The starting design was a 118-residue nanobody, modelled with its three CDRs and part of its framework against UPF0235 protein EF513_02405 from the Rickettsiales endosymbiont of Stachyamoeba lipophora.

Target: MVRGLGLFQEYLPFQIIDNYILLLVKASPNAAKNNFGKMLEIASGKWAVKIMVTAKPKDNEANEAIIKFLSEFLKIAKSKIAIITGNTSKIKTVKINENSPEVVIRLKSLL

Starting nanobody: QVQLQESGGGLVQAGGSLRLSCAASAALSRFVPAGWYRQAPGKERAAAAAATRSGNTIAADSVKGRFTISRDNAKNTVYLQMNSLKPEDTAVYYCAAMLGESPSDQYWGQGTQVTVSS

Computed backbone of the complex, before any changes:
Amino acid sequence: MVRGLGLFQEYLPFQIIDNYILLLVKASPNAAKNNFGKMLEIASGKWAVKIMVTAKPKDNEANEAIIKFLSEFLKIAKSKIAIITGNTSKIKTVKINENSPEVVIRLKSLL
Amino acid sequence: QVQLQESGGGLVQAGGSLRLSCAASAALSRFVPAGWYRQAPGKERAAAAAATRSGNTIAADSVKGRFTISRDNAKNTVYLQMNSLKPEDTAVYYCAAMLGESPSDQYWGQGTQVTVSS
Repeated sequence: MVRGLGLFQEYLPFQIIDNYILLLVKASPNAAKNNFGKMLEIASGKWAVKIMVTAKPKDNEANEAIIKFLSEFLKIAKSKIAIITGNTSKIKTVKINENSPEVVIRLKSLL
Repeated sequence: QVQLQESGGGLVQAGGSLRLSCAASAALSRFVPAGWYRQAPGKERAAAAAATRSGNTIAADSVKGRFTISRDNAKNTVYLQMNSLKPEDTAVYYCAAMLGESPSDQYWGQGTQVTVSS
């Protein structure tokens, strides 16, 4: 059961659930530097955040780079971050096993 | 405390247009996102449209192509341009905004009635 904890949650690239966060990501490997891109609608009513990484498009390398980048951005351990769907796809669902106020505020800064 | 005040509601014939305004007592840059909910008679309050600080716009399927949201940072005001109005758009429209520097702070206006007659 998913519980909405904020305004417009069904239209945001992340959903805050009781003890974790789901983040929808569009991966962009082979970038000049690691960075966030703009939020984009990948399908009707489905929003993702673009994450650019310098890693090669090999899925393991890009996936590890995304987890490391998010770990640094959110200031949480890599072990709290997992790609749960889309391991071989540009569109990935990331589970963040942390819903502290600080993590939520950092994610909101991408909007 | 942040206050949101709606204006621009009223009675309009089907096919007509209205522009709603939501004036904020604080800088719009503090909100991620800000936008509009509506509550039709006998229905639950539902999101209609919103704009993120970064410029993305969100609209419910039922209003896409007819409603356009915009932000005027100089006036701290969010606008909802409603075109091609239908009787099913009849609702109380609420301005709502989520504060970016807080995990959970959110603000609501008092609501403005929009009535679309056939």

All structures and binding outcomes here are computer predictions, not measurements. Numbering runs sequentially along each chain, without an antibody scheme, and residues are the binder's unless marked as the target's.

Target L7 and F8 sat in a hydrophobic patch formed by P33, Y37, A47, A50, A96, M98, Q106 and W108. CDR2 hydrogen-bonded to the target's C-terminus and placed I58 against target Y11 and W47, while CDR3 lay along the target's last helix. Each trial was made on the best design so far, called the baseline.

## Trial 1: V32I and I58N

V32I with I58N is worth a look, because the pair weakened predicted binding. In CDR1, I32 kept target L111 but lost target K108. In CDR2, N58 still met target Y11 and W47, though a polar amide probably suits those rings less than isoleucine does. Either swap could have been responsible.

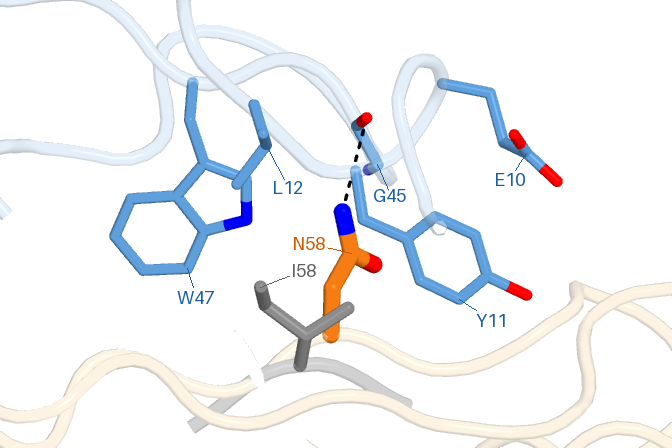
I58N near target Y11 and W47, with the old side chain gray, the new one orange and target residues blue. Here and below, any dashes link polar atoms that lie close in one sampled model; the text goes by what most predictions agree on, which may be fewer bonds.

## Trial 2: N56R and T57M

The CDR2 swaps N56R and T57M gave a likely looser binder than the baseline. R56 kept the hydrogen bond to the backbone of target M39 but brought its positive charge close to target K38, a plausible source of repulsion. Position 57 only grazed target W47 with either side chain.

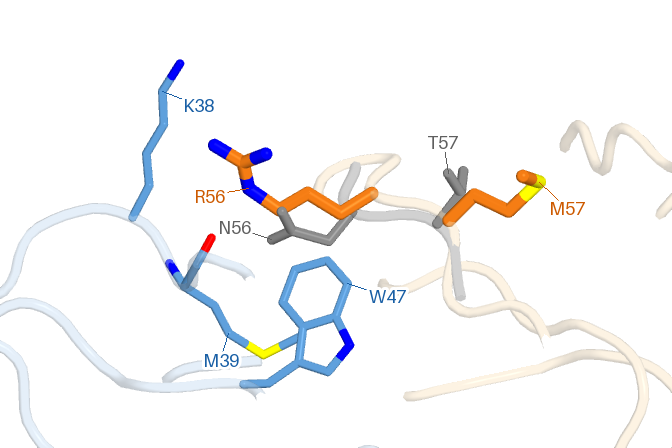
N56R and T57M with target K38, M39 and W47.

## Trial 3: G35D and P103A

Given G35D and P103A, the variant was expected to bind far more weakly than the baseline. G35 in CDR1 had just brushed target F8, and P103 in CDR3 had rested on target P101, V104 and I105. The variant could not be placed reliably, leaving no new contacts to interpret.

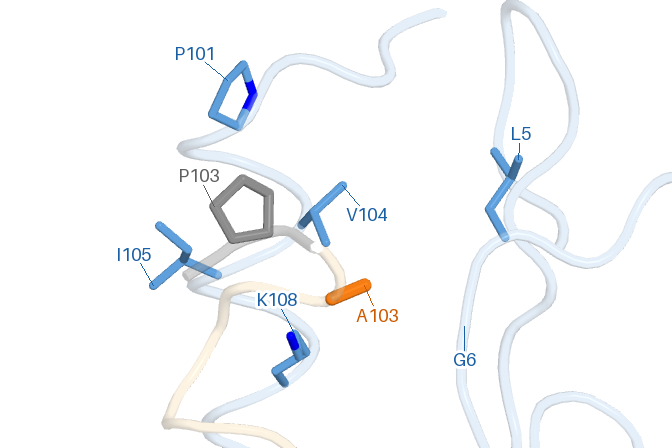
P103A overlaid on the earlier pose, near target P101, V104 and I105.

## Trial 4: A34I

Here the swap was A34I, and the result was predicted to bind about as tightly as the baseline. This CDR1 alanine had hardly reached target F8, and isoleucine made no consistent target contact. The swap was not kept.

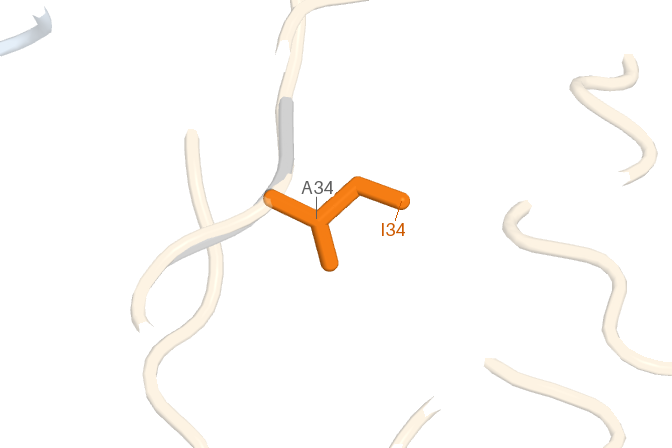
A34I, with no target residue close enough to draw.

## Trial 5: M98F

The model suggested that M98F lowered affinity. In CDR3, phenylalanine kept methionine's contact with target L7 and added target L5 and K108, while V32 lost its own contact with that lysine. The rigid ring may have displaced its neighbours, so touching more residues need not mean fitting better.

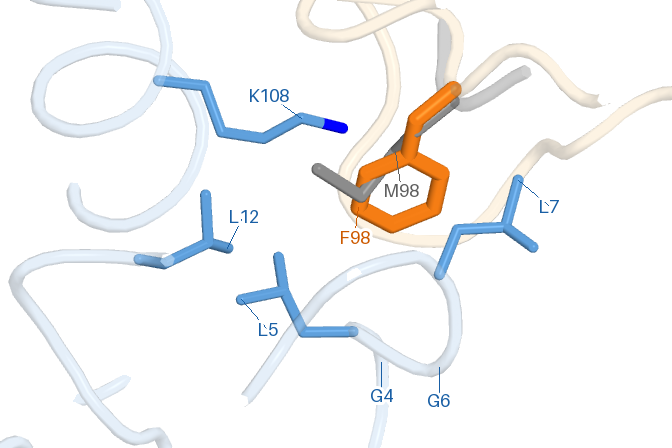
M98F among target L5, L7 and K108.

## Trial 6: G35H and R53L

G35H with R53L deserves a look, because predicted binding fell sharply. R53 in CDR2 had hydrogen-bonded to the backbone of target S109 and L111, and histidine added bulk where glycine had bordered target F8. With no dependable pose for the variant, the contacts could not say which mattered.

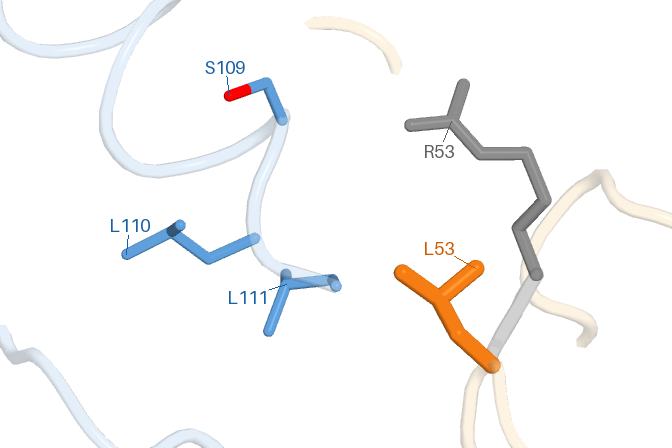
R53L overlaid on the earlier pose, beside target S109, L110 and L111.

## Trial 7: T52S and I58V

T52S and I58V came out as likely looser than the baseline. Each removed one carbon from CDR2. S52 still hydrogen-bonded to target L111 but no longer packed against it, and R53 lost its backbone bond there. V58 stayed on target Y11 and W47. Thinner packing at either site could explain the loss.

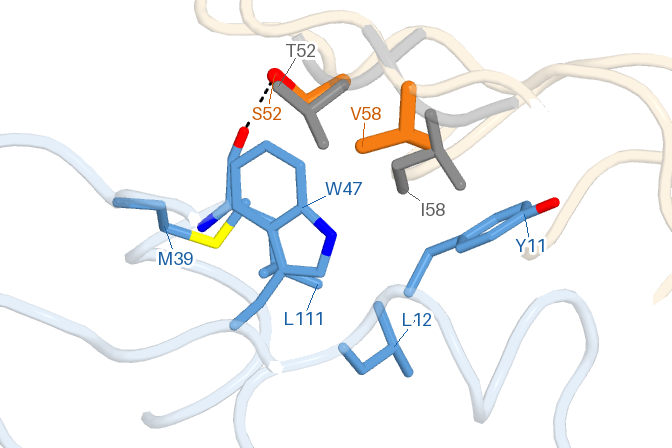
T52S and I58V with target Y11, W47 and L111.

## Trial 8: P33T and A97P

With P33T and A97P, binding was expected to fall short of the baseline. In CDR1, T33 gave up proline's contact with target F8. In CDR3, P97 made no steady contact, and both its neighbours lost target L7, perhaps because proline distorted the backbone. A new salt bridge from D105 to target K108 apparently did not compensate.

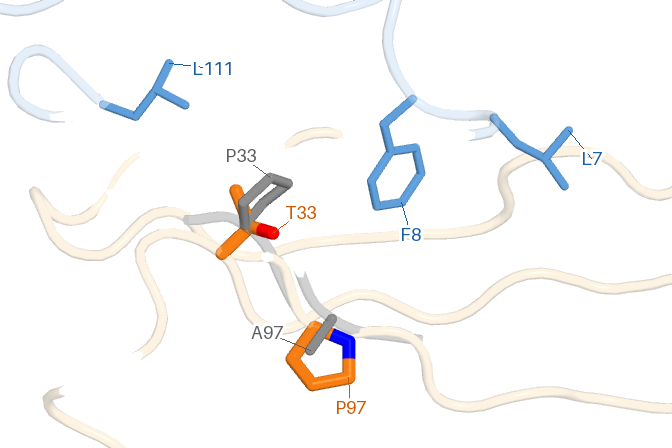
P33T and A97P with target L7, F8 and L111.

## Trial 9: G35S

This time G35S was tested alone, and it gave a far looser predicted binder. No reliable pose emerged. Since even serine was disruptive, this spot beside target F8 probably needs glycine's small size or backbone freedom. That could also account for trials 3 and 6, without clearing their other swaps.

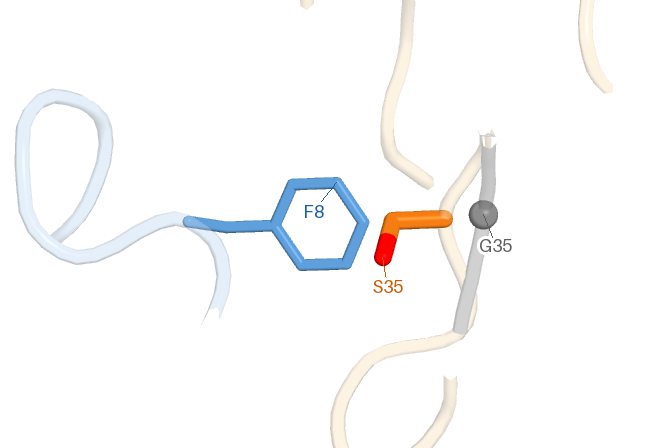
G35S overlaid on the earlier pose, next to target F8.

## Trial 10: L99A and P103V

According to the model, L99A and P103V left affinity about where it was. In CDR3, position 99 bonded to target K108 through its backbone, which alanine could do too. V103 kept target P101 and V104, trading contact with target I105 for a backbone hydrogen bond to target K108. Neither swap was kept.

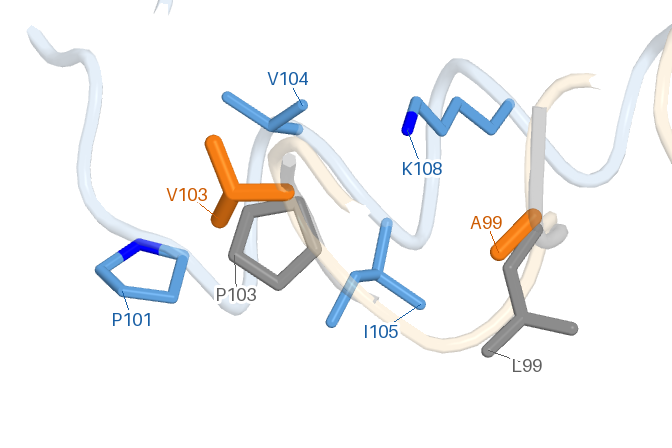
L99A and P103V along target P101, V104, I105 and K108.

## Trial 11: V32A and I58L

V32A with I58L is worth noting, because predicted binding hardly moved. A32 held target L111 but lost target K108, while L58 preserved hydrophobic packing on target Y11 and W47. Losing that lysine contact was tolerable here, hinting that N58 was the larger problem in trial 1. The baseline stayed unchanged.

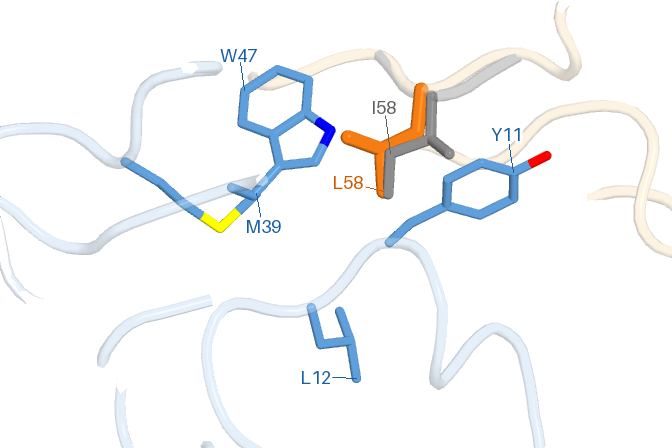
I58L among target Y11, L12, M39 and W47.

## Trial 12: S54N

S54N came out as likely on par with the baseline in binding. In CDR2, asparagine kept the backbone-to-backbone bond with target L111 and packed against that residue, while the side-chain hydrogen bond moved from target L111 to target L110. It looked like an even trade, and serine stayed.

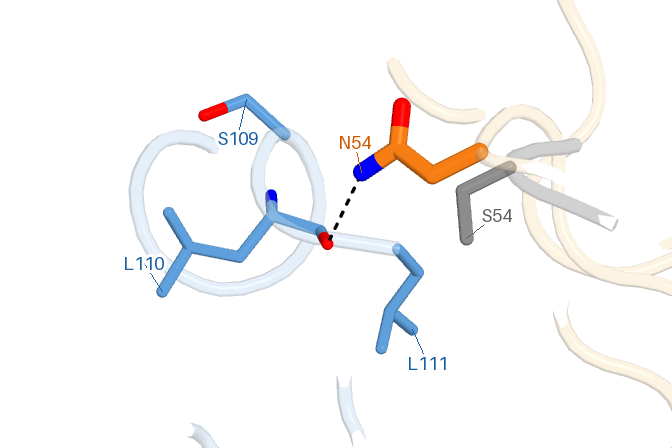
S54N beside target S109, L110 and L111.

## Trial 13: M98V

Given M98V, the variant was expected to roughly equal the baseline in binding. Valine still reached target L7, and Q106 gained a hydrogen bond to that residue's backbone. Position 98 seemed to accept a smaller aliphatic group more readily than a ring. Methionine was retained.

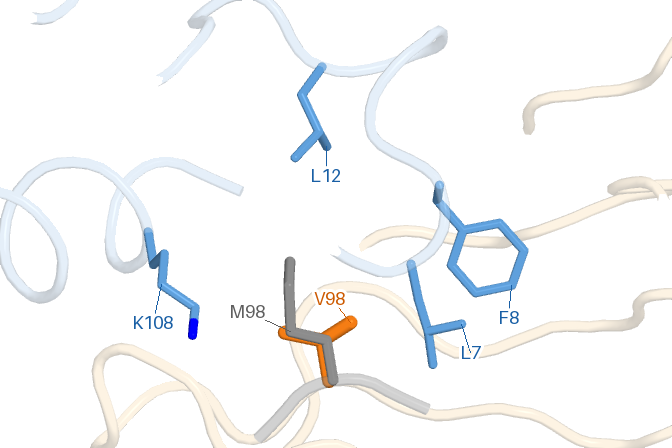
M98V near target L7, F8, L12 and K108.

## Trial 14: A96P and P103A

The swaps under test were A96P and P103A, both in CDR3, and predicted binding was far weaker. A96 had sat against target L7 and F8, and the variant had no trustworthy pose. Proline may have disturbed the strand entering CDR3, but P103A was never tested alone and could have contributed.

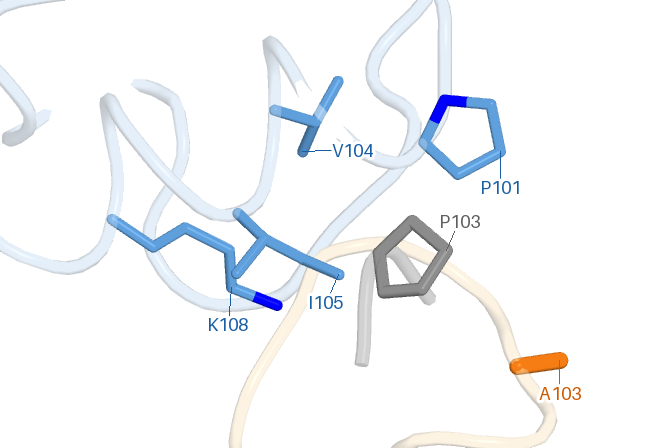
P103A overlaid on the earlier pose, with target P101, V104, I105 and K108.

## Trial 15: Q106N

The model suggested that Q106N raised affinity. Shortening this CDR3 side chain by one methylene preserved packing on target L7 and added a hydrogen bond to the backbone of target L5. The shorter amide was probably better placed to meet that loop's exposed backbone. This variant became the baseline.

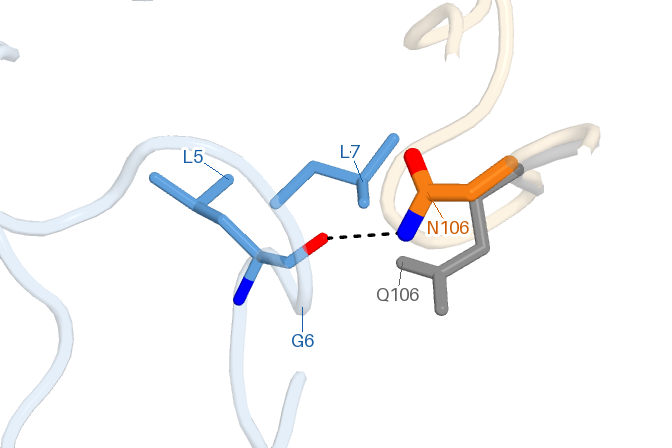
Q106N beside target L5, G6 and L7.

## Trial 16: G100W and N106W

G100W with N106W merits a look, because it severely impaired predicted binding against the new baseline. In CDR3, W100 spread over target I105, K108 and S109, where glycine had made little contact. W106 covered target L5, G6 and L7 but lost asparagine's hydrogen bond. That loss, or strain from either bulky ring, may have outweighed the added packing.

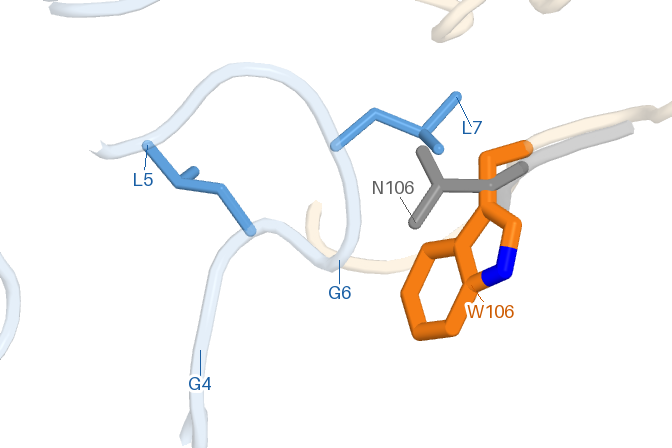
N106W along target G4, L5, G6 and L7.

## Trial 17: R53K

R53K gave a binder likely on par with the baseline. Here, position 53 in CDR2 held target L111 through a backbone-to-backbone hydrogen bond, and lysine preserved both that bond and the positive charge. Arginine stayed.

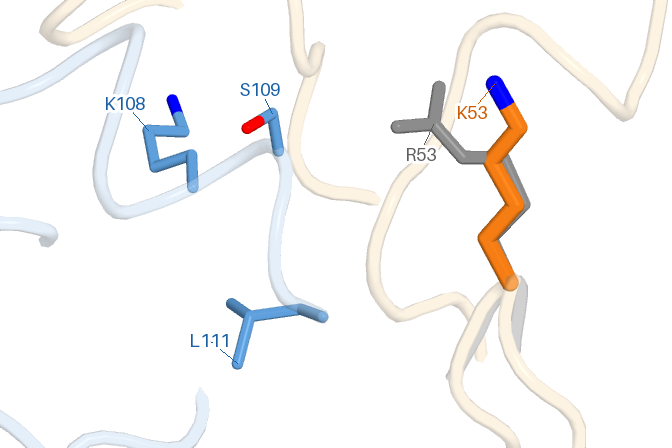
R53K near target K108, S109 and L111.

## Trial 18: S54L and I58M

Given S54L and I58M in CDR2, the variant was expected to bind better than the baseline. L54 exchanged serine's side-chain hydrogen bond for packing on target L110 and L111, a natural match for leucine, and kept the backbone bond. M58 stayed on target Y11 and W47, while A50 and A60 gained contacts with that tyrosine. Neither swap was isolated, and both were carried forward.

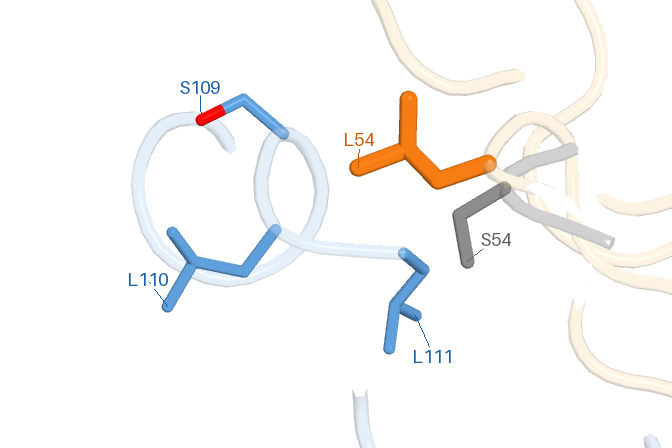
S54L beside target S109, L110 and L111.

## Trial 19: V32A and P33M

In the model, V32A and P33M in CDR1 left affinity higher than before. Proline had packed only on target F8, whereas the longer, flexible methionine also reached target Y11, L12 and L111. A32 kept valine's contacts, although R53 lost its backbone bond to target L111. Better hydrophobic filling by M33 seemed the likelier cause, but the swaps were tested as a pair, and both were kept.

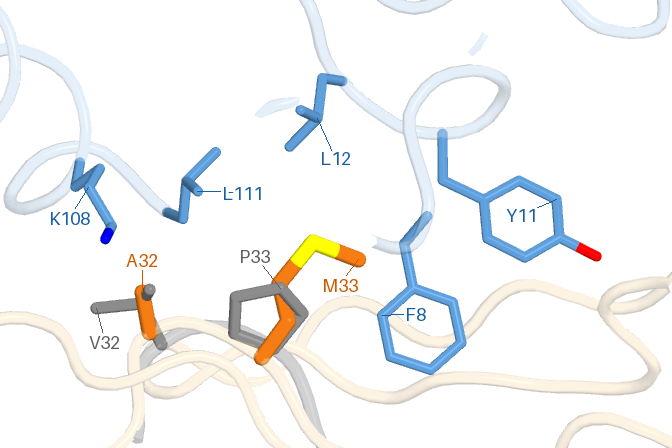
V32A and P33M among target F8, Y11, L12, K108 and L111.

## The resulting design

The best design carried V32A, P33M, S54L, I58M and Q106N. It had a confidently modelled interface and was predicted to bind far better than the start.

Final nanobody: QVQLQESGGGLVQAGGSLRLSCAASAALSRFAMAGWYRQAPGKERAAAAAATRLGNTMAADSVKGRFTISRDNAKNTVYLQMNSLKPEDTAVYYCAAMLGESPSDNYWGQGTQVTVSS

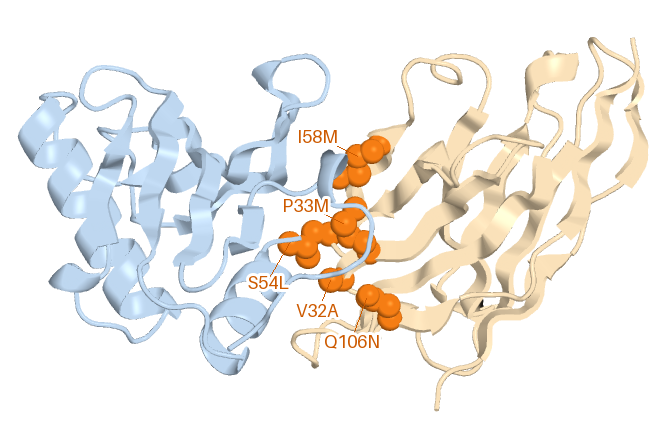
The final complex, with the target pale blue, the binder pale orange and side chains changed from the start as orange spheres.

The predictions favored a close hydrophobic fit around target L7, F8 and Y11, supplied by Y37 and W108, alanines at 47, 50 and 96, methionine at 33, and methionine or valine at 98. They also favored methionine, leucine or isoleucine at 58 against target Y11 and W47, and leucine at 54 against the target's terminal leucines. Polar side chains fitted where they met the target's backbone, as T52, N56 and N106 did, while P103 covered the target's last helix.

The clearest thing to avoid was replacing G35. An aromatic ring at 98 was also disfavored. On the weaker evidence of paired swaps, so were prolines at 96 or 97, tryptophans at 100 and 106, a polar residue at 58, and positive charge beside target K38.